Engineer: The target is the Fido domain of protein adenylyltransferase Fic from Culex quinquefasciatus.

Target sequence: ITLKDLLEIHRRVLGHVDPVEGGEFRRTQVYVGGHIPPGPGDLSILMSRFEGWLNAEQSFLMHPVRYAAMAHYKLVHIHPFSDGNGRTSRLLMNTLLMRAGYPPVIIQKQHRHKYYDYLQVANEGDIRPFVRFIAD

Starting minibinder: SRRRRWRRQLRRILRGVKDKRRMRRFLRGFMKALMPNDDDPDDEEAERGAKLYHKLWAAFSPRERRLAMAILRLMANYFIDFFDIYGEAQEELA

The predicted pose of the binder on its target:
Amino acid sequence: ITLKDLLEIHRRVLGHVDPVEGGEFRRTQVYVGGHIPPGPGDLSILMSRFEGWLNAEQSFLMHPVRYAAMAHYKLVHIHPFSDGNGRTSRLLMNTLLMRAGYPPVIIQKQHRHKYYDYLQVANEGDIRPFVRFIAD
Amino acid sequence: SRRRRWRRQLRRILRGVKDKRRMRRFLRGFMKALMPNDDDPDDEEAERGAKLYHKLWAAFSPRERRLAMAILRLMANYFIDFFDIYGEAQEELA
């Protein structure tokens, strides 16, 4: 999966709702709860590094569930789009899971609090609770 | 062509589907559950989709689960065509 593929998918996720912003990196500083994503000037480099990580042979050596969960986290941490970051990240994660032969992870409302909590723990440096949550 | 390849595979999978309506609703629930508005944690449509997905998955036979996973894996394997494959599956199952 390439950066170009991710941008096209984001364009499709936003669809007709925001065709101008679909497939485009944000140009503004944004704030996501307790997380301050990178500034817009850094997005090109960070997304290029993310693409490199995503397709590196070393990354394919890890357990597929961990790989998919890390892909999700890394993308939402960068937060490259003005909208649709969560949707695109969940779509990417589930695509990687399904390619590896796992069923997709569909998060119900009663588990959404844990989902966001574990993403916050990952922002603080420990992705393992998030990985275990996705594995369940 | 890439489109011709996944269309052929999709049609093969769909020929095995006996209860088209259940499969169609399952896939719609899956898509709704993936696409909650990021700004609306109370998106009721996405939650109804997630509930429908899980309800039908639990009720599916092993054969229905294999067919459902085959469709979803096809969408994943042709990532750039993900939404096109979904749309065509919806039309074929209607």

Analyst: All structures and binding outcomes here are computed predictions, not laboratory measurements.

Engineer: What is the verdict on the binder mutations R22K and P36W together?

Analyst: Predicted to be beneficial. Position 22, in helix 2, has no lasting target contact with either side chain. In a binder loop, Pro36 rests only against target Arg90. Trp36 keeps that contact, hydrogen bonds to Arg90 through its backbone, and reaches target Arg112, Tyr115 and Tyr116. Binder Asp38 gains a hydrogen bond to target Tyr116, while binder Glu47 loses its salt bridge to target Arg112. A broad ring plausibly suits these arginines and tyrosines, though the mutations are not tested separately. Both carry forward into the new parent.

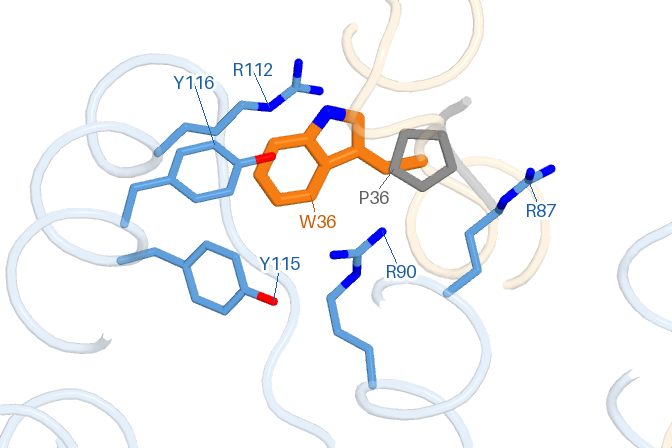
P36W, with the old side chain in gray, the new one in orange, and target Arg87, Arg90, Arg112, Tyr115 and Tyr116 in blue. These views use one predicted model apiece and draw its polar contacts as dashes; some don't hold up in repeat predictions, and the text doesn't count them.

Engineer: With W36F, would you call the result a stronger or weaker binder?

Analyst: Neither; predicted binding is comparable. Phe36 retains the backbone hydrogen bond and lies against target Arg90, Arg112 and Tyr115, but no longer reaches Tyr116. A smaller aromatic ring appears sufficient. The parent keeps Trp36.

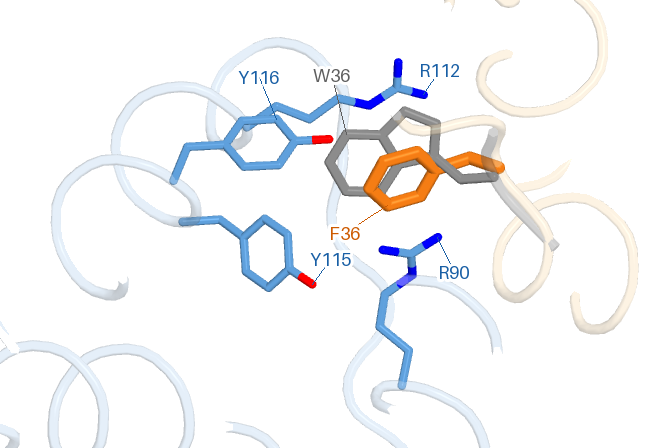
W36F beside target Arg90, Arg112, Tyr115 and Tyr116.

Engineer: Does the M69I variant outperform the parent at binding?

Analyst: No, they are predicted to perform alike. Met69, in binder helix 4, touches target Pro103 and Pro104, whereas the shorter, branched isoleucine makes no consistent contact. Binder Met35 meanwhile picks up target Leu91, so the lost packing may be minor or compensated. Met69 stays.

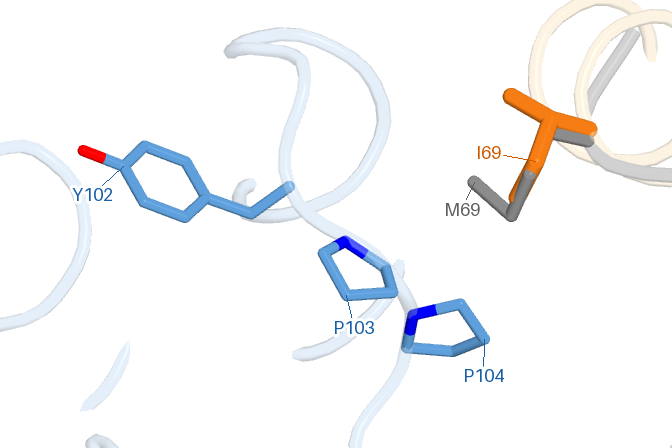
M69I near target Tyr102, Pro103 and Pro104.

Engineer: Tell me whether W36E with A76Q affects binding.

Analyst: It seems to: predicted binding weakens greatly. Binder Glu36 forms a salt bridge with target Arg112 and keeps its backbone hydrogen bond, but gives up the ring's packing against target Arg90, Tyr115 and Tyr116. In binder helix 4, Gln76 preserves alanine's contacts with target Thr95, Met98 and Arg99 and adds hydrogen bonds to Thr95, while binder Leu72 loses target Pro104. Losing the ring is a plausible cause, but the bulkier residue at 76 could also contribute. Neither mutation is kept.

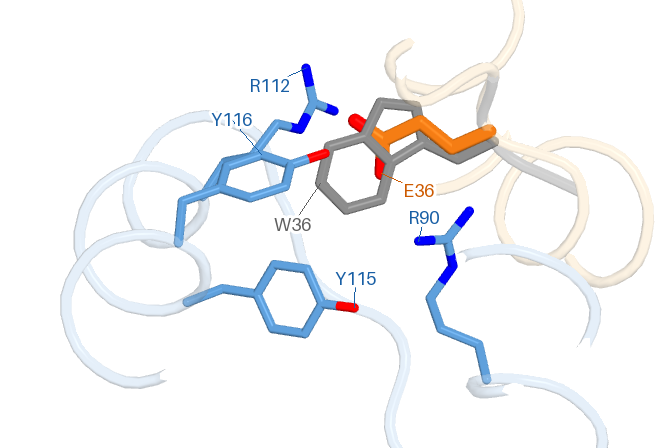
W36E with target Arg90, Arg112, Tyr115 and Tyr116.

Engineer: I need a binder at least as good as the parent. Does W36Y with R73M clear that bar?

Analyst: Yes, it is predicted to match it. Binder Tyr36 lies against target Arg90 and Arg112 and adds a hydrogen bond to the latter, but loses target Tyr115 and Tyr116. In binder helix 4, Met73 trades arginine's hydrogen bond to the backbone of target Arg99 for contact with Gly101. This fits the idea that various aromatic rings serve at 36. The parent is unchanged.

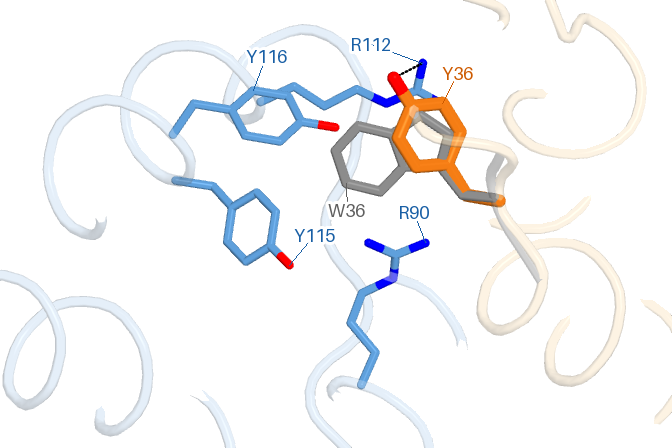
W36Y alongside target Arg90, Arg112, Tyr115 and Tyr116.

Engineer: Verdict on H54K?

Analyst: Slightly beneficial, by prediction. His54, in binder helix 3, touches target Ile106 and Gln108 and hydrogen bonds to the Ile106 backbone. Lys54 leaves Ile106 and both rests against and hydrogen bonds to Gln108. Its long, flexible chain may suit that polar neighbor, although the exchange does not clearly explain the small gain. Lys54 joins the parent.

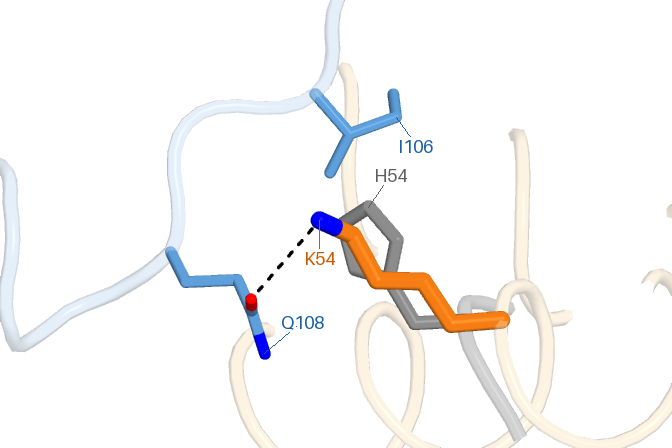
H54K beside target Ile106 and Gln108.

Engineer: Would D19N make a stronger or weaker binder?

Analyst: Neither; the prediction is much as before. This binder loop position makes no persistent target contact, charged or neutral. The hydrogen bond from binder Lys54 to target Gln108 disappears without evident cost, suggesting that it is dispensable. Asp19 stays.

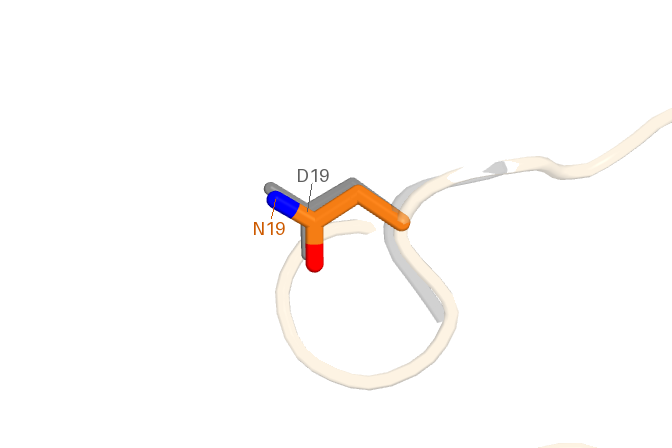
D19N, with no target residue close enough to be drawn.

Engineer: Does the variant with N37E and A50W outperform the parent?

Analyst: No, their modelled binding is alike. Asn37, in a binder loop, only grazes target Arg87, whereas Glu37 lies against it and forms a salt bridge. In binder helix 3, Trp50 settles against target Ile106 and Gln108, which alanine scarcely reaches. Losses elsewhere, including binder Glu47's hydrogen bond to the backbone of target Lys109, may offset these additions. Neither mutation carries forward.

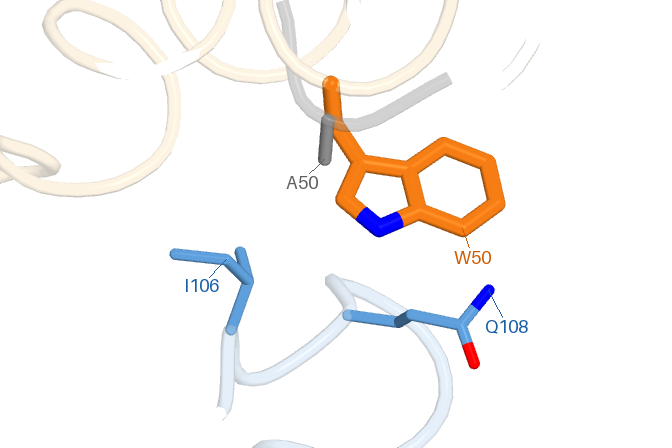
A50W next to target Ile106 and Gln108.

Engineer: Tell me whether K54N with N77E changes binding.

Analyst: It doesn't appear to in the predictions. The shorter Asn54 on the binder loses the hydrogen bond to target Gln108 and hardly reaches it, again suggesting that this bond is not essential. Binder position 77, in helix 4, bonds to target Arg99 through its backbone, which glutamate can do just as asparagine does. The parent keeps Lys54 and Asn77.

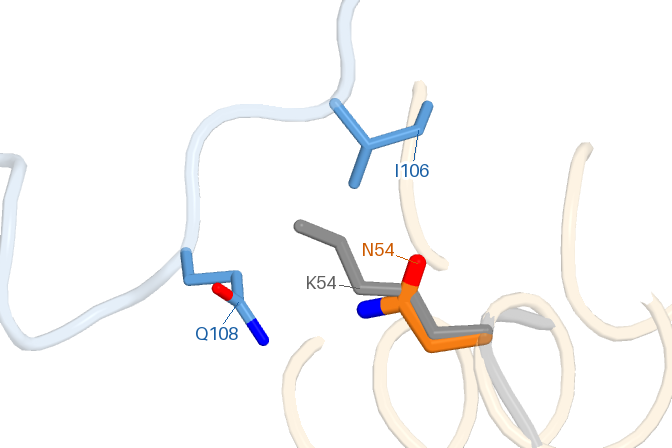
K54N with target Ile106 and Gln108.

Engineer: Is the R73W variant at least as good as the parent?

Analyst: Yes, its expected binding matches. In this parent, binder Arg73 leans on target Met98, while tryptophan only brushes Met98 and Arg99. The large ring apparently finds little to cover here. Arg73 stays.

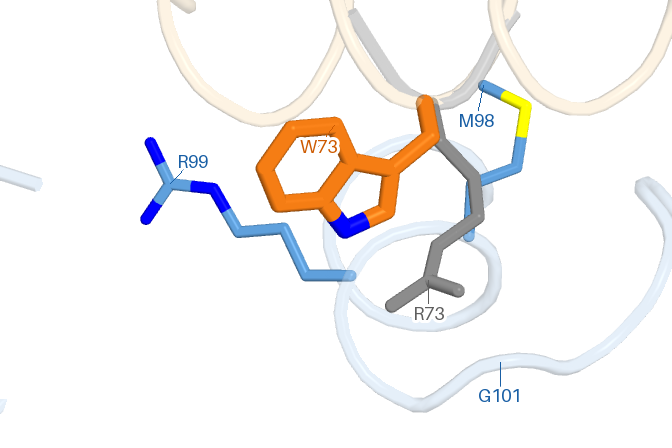
R73W near target Met98, Arg99 and Gly101.

Engineer: What is the verdict on D19N combined with N37D?

Analyst: Predicted to be neutral. Binder position 19 again has no lasting target contact. At binder position 37, asparagine's faint contact with target Arg87 gives way to an aspartate near target Asp83. Like charges should repel, yet no net penalty shows, perhaps because the loop can adjust. Neither mutation is kept.

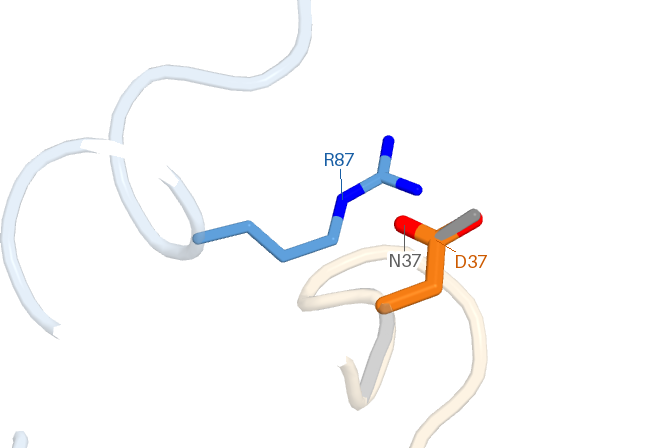
N37D beside target Arg87.

Engineer: If R73S were made, would binding be stronger or weaker?

Analyst: Neither; computed binding is comparable. Binder Ser73 replaces arginine's packing against target Met98 with a hydrogen bond to that residue's backbone. With such different side chains tolerated, position 73 seems undemanding. The parent stays as it is.

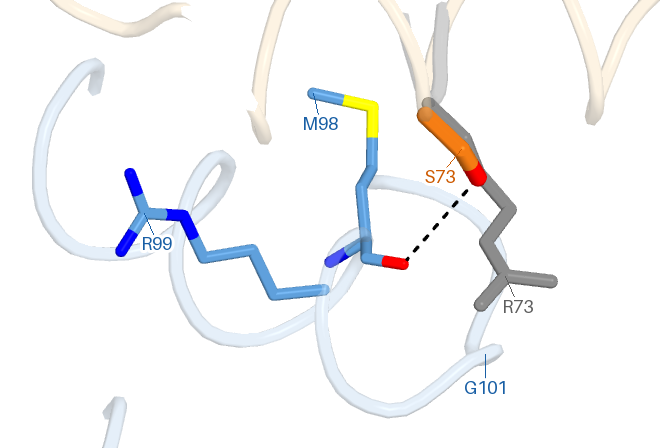
R73S with target Met98, Arg99 and Gly101.

Engineer: Does F82M bind better than the parent?

Analyst: No, they are predicted to perform alike. In binder helix 5, both phenylalanine and methionine rest against target Leu91. That nonpolar contact seems not to require a ring. Phe82 stays.

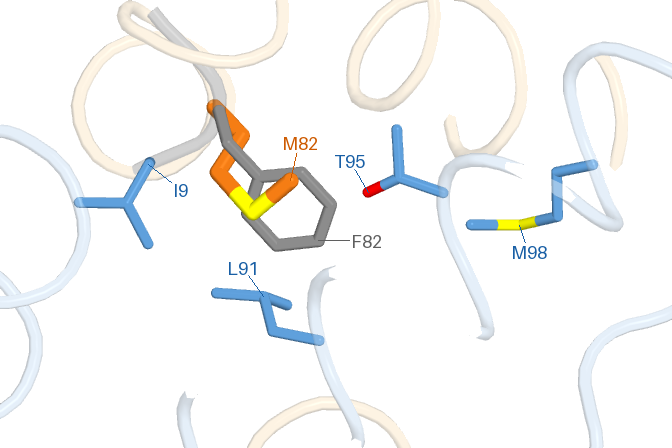
F82M among target Ile9, Leu91, Thr95 and Met98.

Engineer: Tell me whether A33G affects binding.

Analyst: It seems to: predicted binding improves. Ala33, in binder helix 2, sits against target Ile106, which glycine only skims. Its binder neighbor Leu34 now contacts Ile106 and hydrogen bonds through its backbone to target Arg90, while binder Ala50 meets target Gln108. Some contacts go, including the hydrogen bonds from binder Lys54 to target Gln108 and from binder Asn77 to target Arg99. Removing the methyl group may give the adjoining loop room or flexibility to settle against the target. Gly33 is kept.

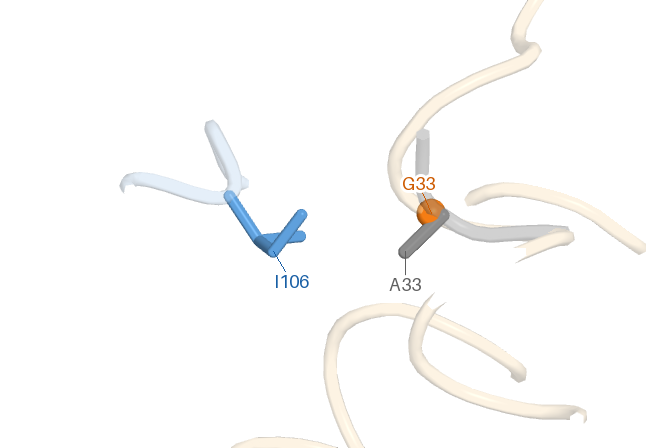
A33G next to target Ile106.

Engineer: Which design comes out best overall?

Analyst: The one carrying R22K, A33G, P36W and H54K. It is predicted to bind far better than the start, and its interface is modelled with confidence.

Final sequence: SRRRRWRRQLRRILRGVKDKRKMRRFLRGFMKGLMWNDDDPDDEEAERGAKLYKKLWAAFSPRERRLAMAILRLMANYFIDFFDIYGEAQEELA

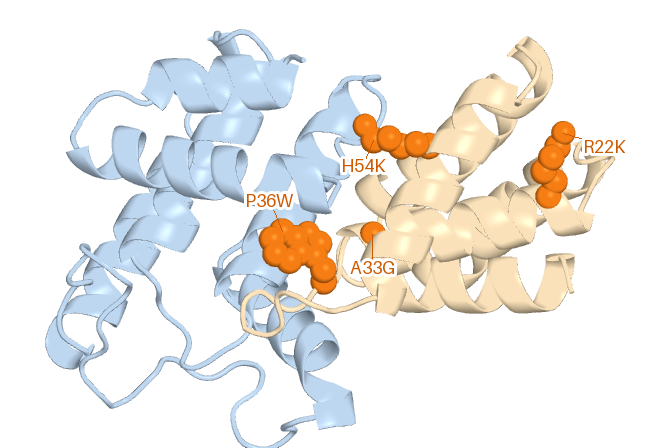
The whole final complex, with the target in pale blue, the binder in pale orange, and side chains that differ from the start as orange spheres.

Engineer: What does this target want from a binder?

Analyst: The predictions favor an aromatic ring at binder position 36, against target Arg90 and Arg112. Tryptophan also covers target Tyr115 and Tyr116, but phenylalanine does about as well, as does tyrosine alongside R73M. They favor glycine over alanine at binder position 33, and slightly favor lysine over histidine at 54.

Much of the remaining modelled interface is nonpolar. Binder Phe30, Leu34, Tyr53 and Leu72 share the patch around target Met98, Pro104 and Ile106. Binder Met35, Phe79, Phe82 and Phe83 cover the region of target Ile9, Val13 and Leu91. Binder Asp38, Asp42 and Asp84 form salt bridges with target Arg90, Lys109 and Arg12, respectively. Of these positions only 82 is varied, and it accepts methionine, so the importance of the others is inferred from the structure.

Binder positions 19, 37, 50, 69, 73 and 77 tolerate the mutations tried, without predicted gain. The predictions argue against combining glutamate at 36 with glutamine at 76, and against assuming that an added salt bridge or hydrogen bond means tighter binding.